Nanobody design against a Sphingomonadales NIPSNAP domain-containing protein

The nanobody covers a surface of helices, strands and a connecting loop on a NIPSNAP domain-containing protein from Sphingomonadales. All structures and outcomes here are predictions from a model, with no experiment behind them.

Target sequence: MNCKHLLLSVAAAVSAAAMSAPASAQIELYKDYEPSPQVVEMTTVQVDDGQFETYLQGLKSTWIASNEVAKKLGIIKDYHIYWNTAPTVGTFDLVLEIVYPSVEDWAGSKANYMKFLDAYGKANIDKGDETVRSLYNKIREIKATYVMREVIVH

Starting nanobody: QVQLQESGGGLVQAGGSLRLSCAVSGSTFSDYSFGWYRQAPGKQREFVASILPGGGTIYRDSVKGRFTISRDNAKNTVYLQMNSLKPEDTAVYYCNAKDEKNIAVPPANIYWGQGTQVTVSS

Structure prediction before any mutation:
Amino acid sequence: MNCKHLLLSVAAAVSAAAMSAPASAQIELYKDYEPSPQVVEMTTVQVDDGQFETYLQGLKSTWIASNEVAKKLGIIKDYHIYWNTAPTVGTFDLVLEIVYPSVEDWAGSKANYMKFLDAYGKANIDKGDETVRSLYNKIREIKATYVMREVIVH
Amino acid sequence: QVQLQESGGGLVQAGGSLRLSCAVSGSTFSDYSFGWYRQAPGKQREFVASILPGGGTIYRDSVKGRFTISRDNAKNTVYLQMNSLKPEDTAVYYCNAKDEKNIAVPPANIYWGQGTQVTVSS
Repeated sequence: MNCKHLLLSVAAAVSAAAMSAPASAQIELYKDYEPSPQVVEMTTVQVDDGQFETYLQGLKSTWIASNEVAKKLGIIKDYHIYWNTAPTVGTFDLVLEIVYPSVEDWAGSKANYMKFLDAYGKANIDKGDETVRSLYNKIREIKATYVMREVIVH
Repeated sequence: QVQLQESGGGLVQAGGSLRLSCAVSGSTFSDYSFGWYRQAPGKQREFVASILPGGGTIYRDSVKGRFTISRDNAKNTVYLQMNSLKPEDTAVYYCNAKDEKNIAVPPANIYWGQGTQVTVSS
């Protein structure tokens, strides 16, 4: 992972003609831009032909229900499902997005897991695992996961 | 069930290096993200580094450039190379695993190891 220290051209010993201060012409991390403390996790999913509504119906009682609990607990900030309505052939149909308040929340913690377990319940976790094996794995393919931070430009 | 076993901790002088290992069993290793966390006495457990199934990595800012997370899919092992160690890096280090293929219940798909002690003397 690369830190964003993309900078700084070497200026030779300069001229009076080059009067512009590098500070006003140069974008600096934590001065002119910064990553949001929030983390956005996006999972791209390709759904088999004819299975879109079946998959969404399953998500209501699994992915959506669990994220509602996590949101009420403050473990996640929000979640979204995006439909890729003009896909390039062989790419993906949906993006499942979760917004976390911080890298630590995205990475997870034992404390947050135990709060979630207490609120959501092991039986519902087991039903989710069963649904992945018995339904989701037969009707969709997870293509990729991306972990991103919004760049805030001042 | 996924089982995680950390090793490679120990006592080291400031400025020194250690390499932690996390042996993973009971799963399809290539489907998981892995992370390292640490907890010093009297403090909350904090994130250190993570590596995604595709190899992308994420680091806590205070360790970026000093620590490197890696994975060996053939050996089912995750590593944390820790260089330029400081006394404030002293902690129990834990690895975890997140199942990236089981997204029906995302917050519940995390498994934890037992931890290994790292002590950095001044």

Numbering is sequential along each chain and follows no antibody scheme. At the start, the binder's framework and CDR2 cover target Val103 to Gly108. CDR3 passes the strand residues Glu41 and Ile142 of the target and reaches a largely hydrophobic helical surface around Trp63, Phe116 and Ile125. Changes always refer to the binder. Each candidate is built from and compared with the reference, the best design so far.

Candidate 1. With T57V in CDR2 and K98I and K101H in CDR3, computed binding drops sharply. In the reference, the lysines hydrogen-bond to the target backbone at Trp106 and Arg140, while binder Thr57 has no steady contact. Isoleucine cannot replace a lysine's side-chain hydrogen bond, but the model finds no reliable placement, so the cause stays open.

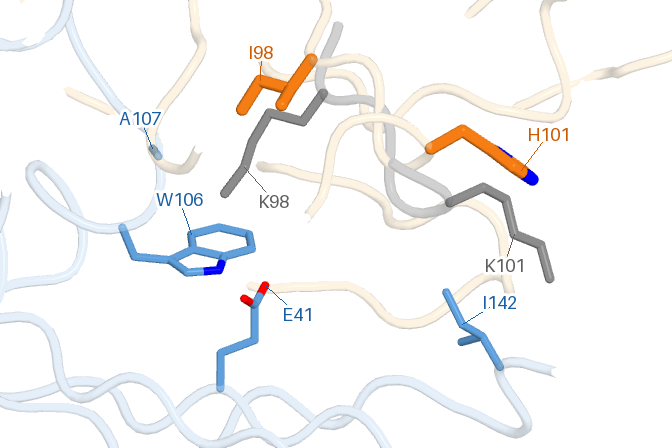
K101H and K98I near target Glu41, Trp106, Ala107 and Ile142, with old side chains gray, new ones orange and target residues blue. In every panel, a dashed line is a polar contact in that particular model; a bond that most other predictions lack is treated as absent in the text.

Candidate 2. E100Q in CDR3 makes the modelled interaction stronger. Binder Glu100 sits close to the like charge of target Glu41, whereas the neutral glutamine rests against target Thr145. Relief of that repulsion probably explains the gain. Binder Lys98 also settles against target Trp106, and this becomes the reference.

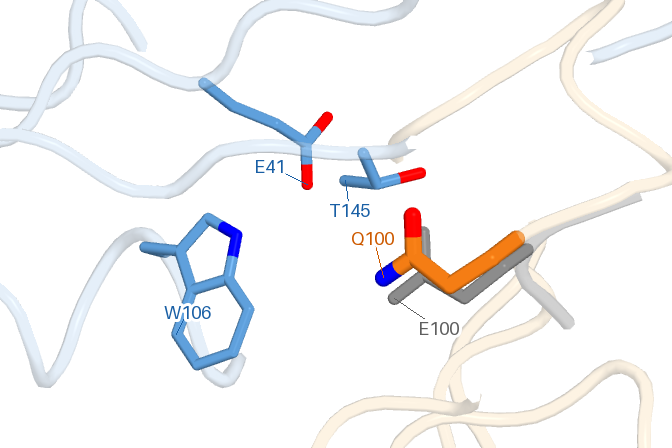
E100Q with target Glu41, Trp106 and Thr145.

Candidate 3. A108V in CDR3 is inferior by the score. The alanine touches only target Ile125, and valine adds Tyr113 and Phe116, but binder Ala104 loses target Thr62. The extra bulk may shift the loop, though the contacts do not clearly explain the decline.

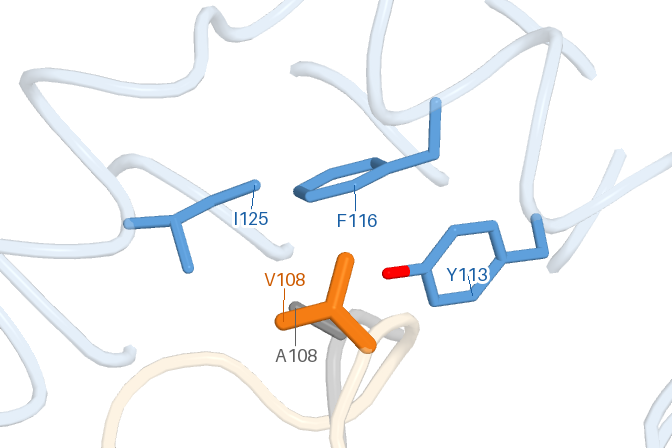
A108V beside target Tyr113, Phe116 and Ile125.

Candidate 4. S50V in CDR2, with V105F and N109H in CDR3, leaves the modelled interaction much weaker. Position 50 stays against target Trp106, and the histidine adds a hydrogen bond to target Asp129. Phenylalanine trades target Phe116 for Thr62 and Gly128, both of which binder Ala104 loses. The ring may be displacing its neighbour.

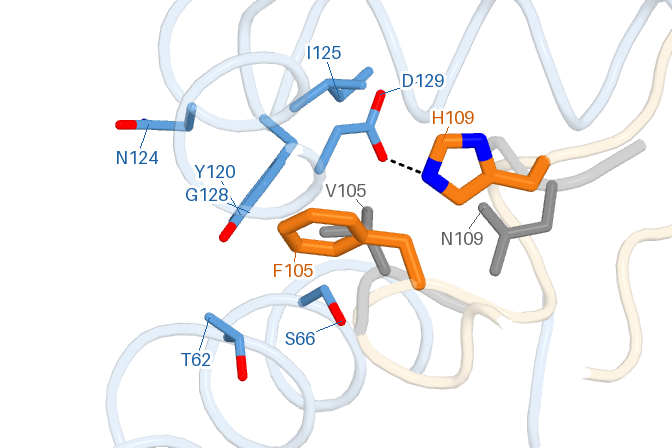
V105F and N109H among target Thr62, Ser66, Tyr120, Ile125, Gly128 and Asp129.

Candidate 5. Combining S33Y in CDR1 with K101R and N102D in CDR3 sends computed binding far down. No dependable complex emerges. Binder Asn102 hydrogen-bonds to target Asp129 in the reference, so an aspartate there could be repelled, although the two larger side chains may also contribute.

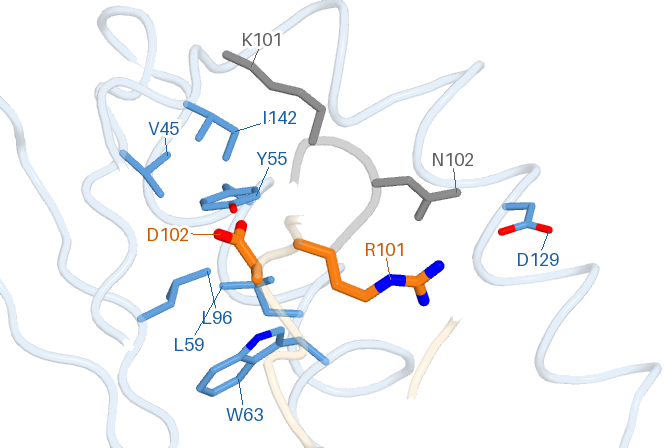
N102D and K101R laid onto the reference pose, near target Trp63, Leu96, Asp129 and Ile142.

Candidate 6. A104L in CDR3 is far inferior by the score. The alanine fits against target Thr62, Gly128 and Tyr136 and shares a backbone hydrogen bond with Trp63. With leucine the model cannot settle on a binding mode, suggesting that this version of the loop does not accommodate the added volume.

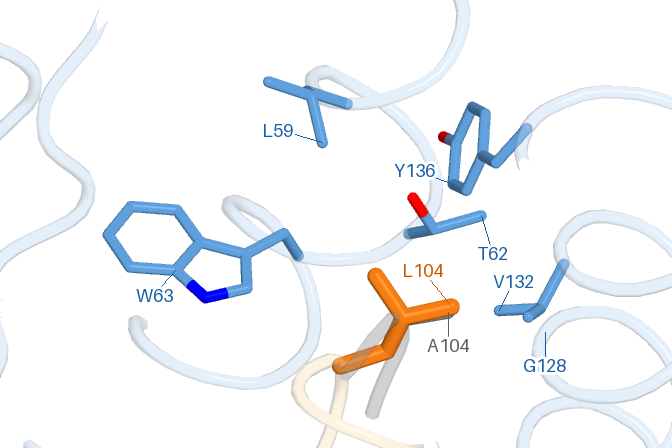
A104L amid target Thr62, Trp63, Gly128, Val132 and Tyr136.

Candidate 7. L52D in CDR2 plus I103L and A108S in CDR3 weakens the modelled interaction greatly. The original side chains meet target Trp106 and Val147, Thr43 and Ile142, and Ile125, respectively. Putting charged or polar groups on these largely nonpolar patches is plausibly costly, but the predicted placement is too uncertain to tell.

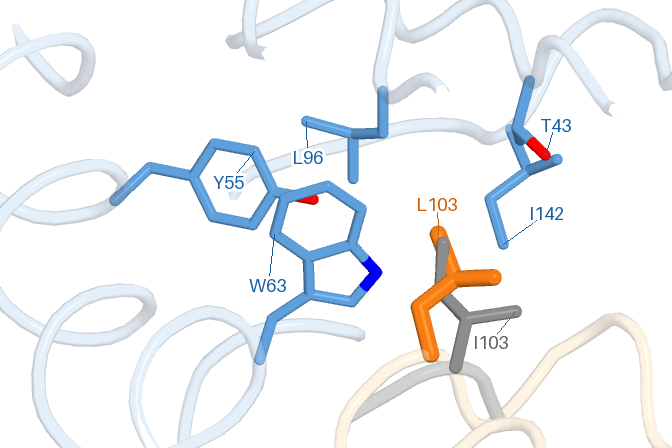
I103L near target Thr43, Trp63, Leu96 and Ile142.

Candidate 8. With S50V in CDR2 and P107V and N109H in CDR3, computed binding rises sharply. Binder Val50 stays on target Trp106, Val107 keeps the proline's contact with target Phe116, and His109 bonds to target Asp129, where asparagine had no steady partner. Binder Ser33 also reaches target Trp106, while Ile110 and Trp112 reach target Ala107. Candidate 4 differs only in carrying V105F instead of P107V, so the loop's hydrophobic stretch matters; removing a proline may let it seat better. All three changes carry forward.

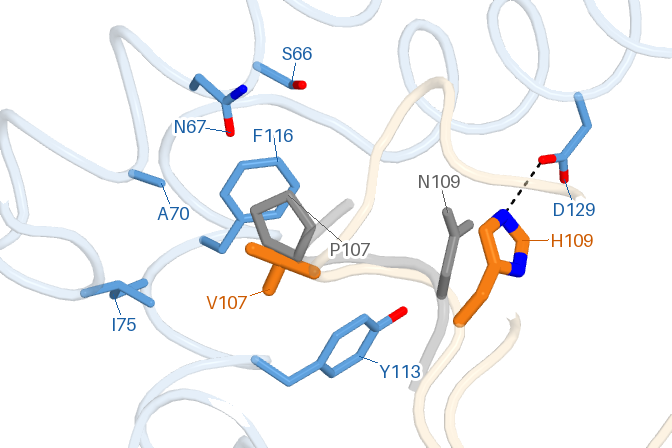
P107V and N109H with target Ser66, Ala70, Tyr113, Phe116 and Asp129.

Candidate 9. A104L, V105F and A108V together in CDR3 are superior by the score. Leucine keeps target Gly128 and Tyr136 and adds side-chain contact with Thr62, Trp63 and Val132. Phenylalanine adds target Gly128, this time retaining Phe116, and valine extends to target Tyr113 and Phe116. Binder Pro106 moves from target Trp63 and Ile98 toward Ala70 and Ile76. Each change appeared earlier in a losing candidate, so their value seems to depend on one another or on the changes from candidate 8. This is the new reference.

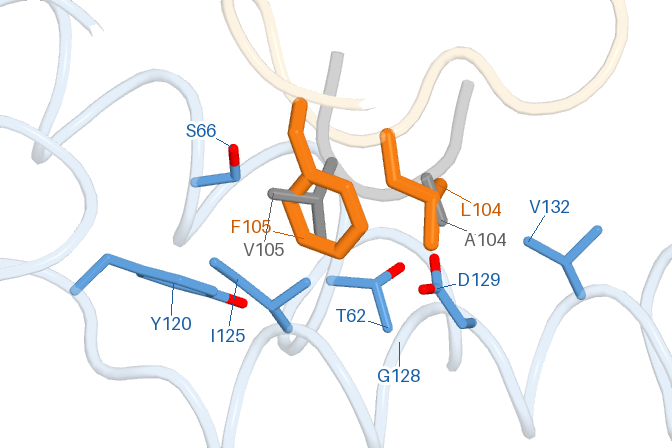
A104L and V105F among target Thr62, Ser66, Tyr120, Ile125, Gly128 and Val132.

Candidate 10. The modelled interaction becomes much weaker with L52K in CDR2 and K101E and L104Q in CDR3. Lysine exchanges target Trp106 and Val147 for a hydrogen bond to the Thr145 backbone, and glutamate loses the hold on target Ile142. Glutamine bonds to target Thr62 but gives up Gly128 and Tyr136. The new polar contacts apparently do not repay the lost nonpolar ones.

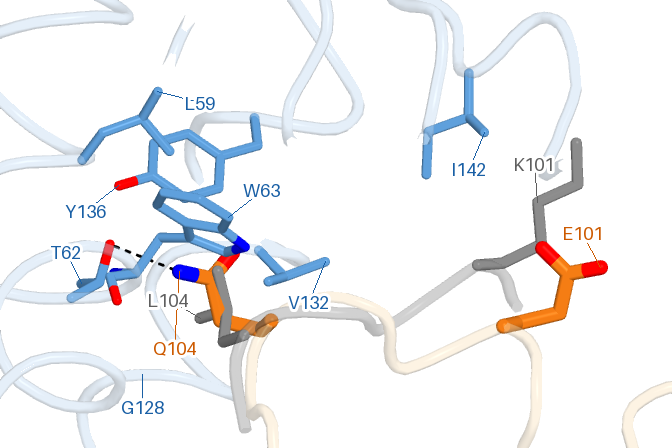
L104Q and K101E with target Thr62, Trp63, Val132, Tyr136 and Ile142.

Candidate 11. N96S, P106L and V108G, all in CDR3, take computed binding a long way down. Serine loses the hydrogen bond to the backbone of target Ala107. Leucine keeps target Ile76 and gains Ile98, but loses the proline's contacts with Ala70, Tyr100 and Phe116. Glycine only grazes target Tyr113. Losing a proline and adding a glycine probably also loosens the loop.

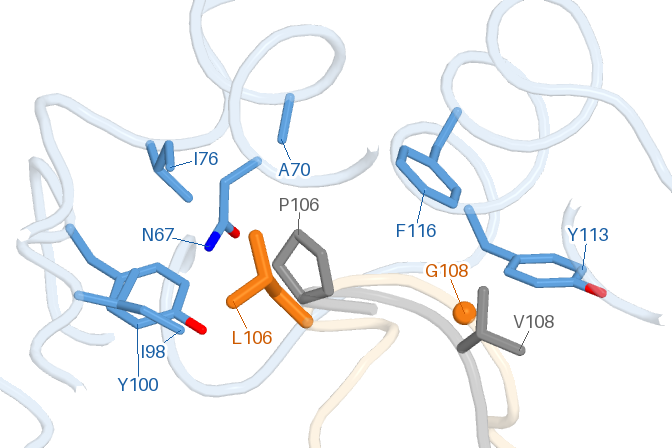
P106L and V108G near target Ala70, Ile76, Ile98, Tyr100, Tyr113 and Phe116.

Candidate 12. V50P and I58L in CDR2, with F105K in CDR3, prove far inferior by the score. Proline still meets target Trp106, and position 58 shifts from target Val147 to Val103. Lysine forms a salt bridge with target Asp129 but abandons Ser66, Tyr120 and Gly128. A charged chain may be a poor substitute for the ring, and proline could also distort the binder's strand.

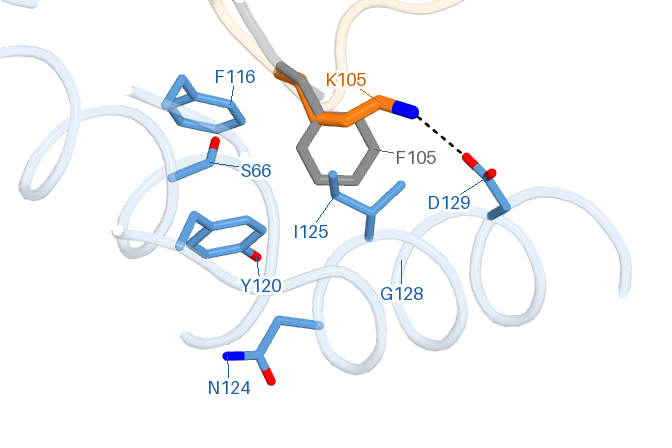
F105K beside target Ser66, Phe116, Tyr120, Ile125 and Asp129.

Candidate 13. S33Y in CDR1 with N96E and K101I in CDR3 gives a much weaker modelled interaction. Tyrosine remains on target Trp106, but glutamate and isoleucine lose the hydrogen bonds to the target backbone at Ala107 and Ile142 and hardly reach either residue. Binder Lys98 also loses its links to target Glu41 and Tyr100, suggesting wider disruption of the polar contacts.

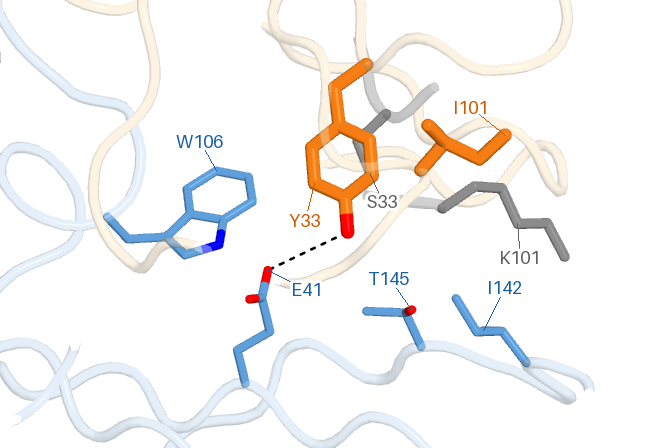
K101I and S33Y with target Glu41, Trp106, Ile142 and Thr145.

Candidate 14. Computed binding falls steeply with V50F in CDR2. The ring keeps the valine's contact with target Trp106 and adds Ala107, which binder Trp112 loses. That small exchange hardly explains so large a drop; the ring may be too bulky for this spot.

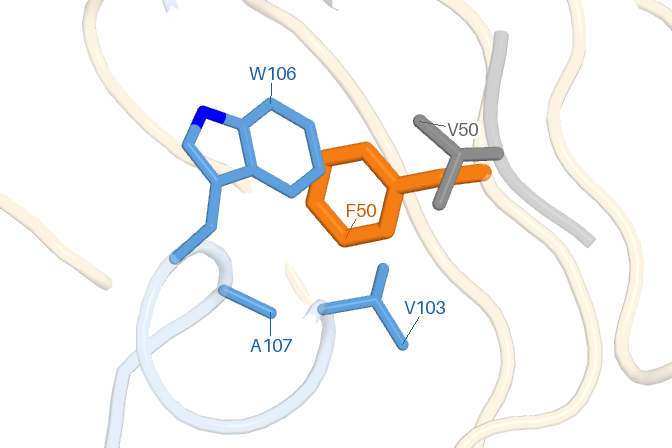
V50F against target Val103, Trp106 and Ala107.

Candidate 15. V50L and I58Y in CDR2 and P106R in CDR3 weaken the modelled interaction severely. Leucine adds target Val147, while tyrosine leaves it to hydrogen-bond with Arg149. Arginine pairs with target Glu41 but forfeits the proline's site among Ala70, Ile76, Tyr100 and Phe116. Binder Ser33 and Leu52 also leave target Trp106, so lost packing likely outweighs the new bonds.

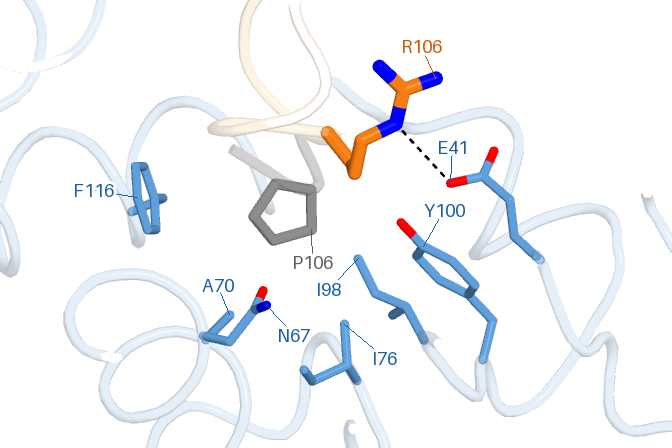
P106R near target Glu41, Ala70, Ile76, Tyr100 and Phe116.

Candidate 16. S33K in CDR1 with L104F and I110Y in CDR3 is greatly inferior by the score. Lysine and tyrosine both bond to the backbone of target Trp106, and phenylalanine trades target Thr62 and Gly128 for Tyr55, Leu59 and Arg140. Meanwhile, binder Asn96 loses target Ala107 and Lys98 loses target Glu41. The three larger side chains may push the loop out of position.

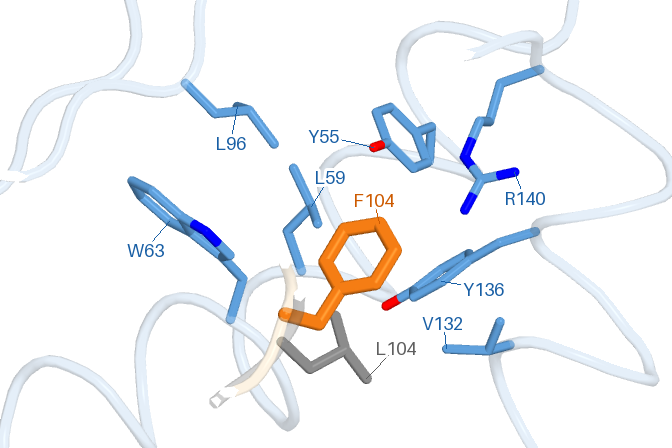
L104F among target Tyr55, Leu59, Trp63, Val132, Tyr136 and Arg140.

Candidate 9 is the best overall, with a confidently modelled interface and computed binding far above the start. It carries S50V, E100Q, A104L, V105F, P107V, A108V and N109H.

Final nanobody: QVQLQESGGGLVQAGGSLRLSCAVSGSTFSDYSFGWYRQAPGKQREFVAVILPGGGTIYRDSVKGRFTISRDNAKNTVYLQMNSLKPEDTAVYYCNAKDQKNILFPVVHIYWGQGTQVTVSS

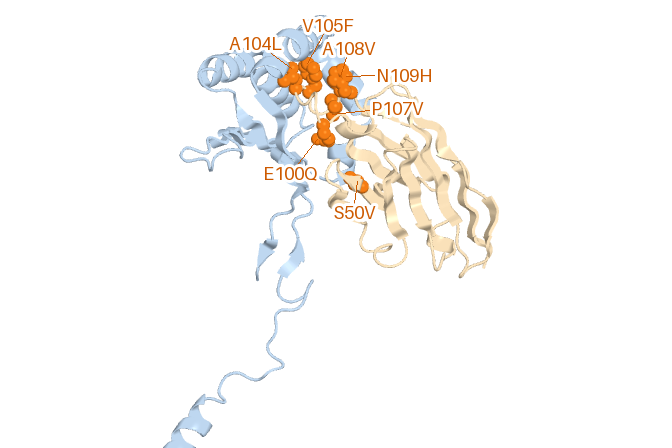
The final complex, with the target pale blue, the binder pale orange and side chains that differ from the start as orange spheres.

The predictions favor a hydrophobic CDR3 stretch, binder Ile103 through Val108, spanning target Ile142, Trp63, Ile125 and Phe116. Within it they favor leucine at 104, phenylalanine at 105, proline at 106 and valines at 107 and 108, as a set. Around target Trp106 and Val147, they favor compact valine at binder position 50 and aliphatic side chains at 52 and 58.

The favored polar partners are binder Lys98 and a neutral Gln100 near target Glu41, Asn102 and His109 at target Asp129, and Asn96 and Lys101 on the target backbone. The predictions argue against acids near target Glu41, an aromatic ring at binder position 50, and enlarging 104 or 108 alone in the original loop. Trading hydrophobic contact for a new salt bridge or hydrogen bond also fares poorly, although that evidence comes from combined changes.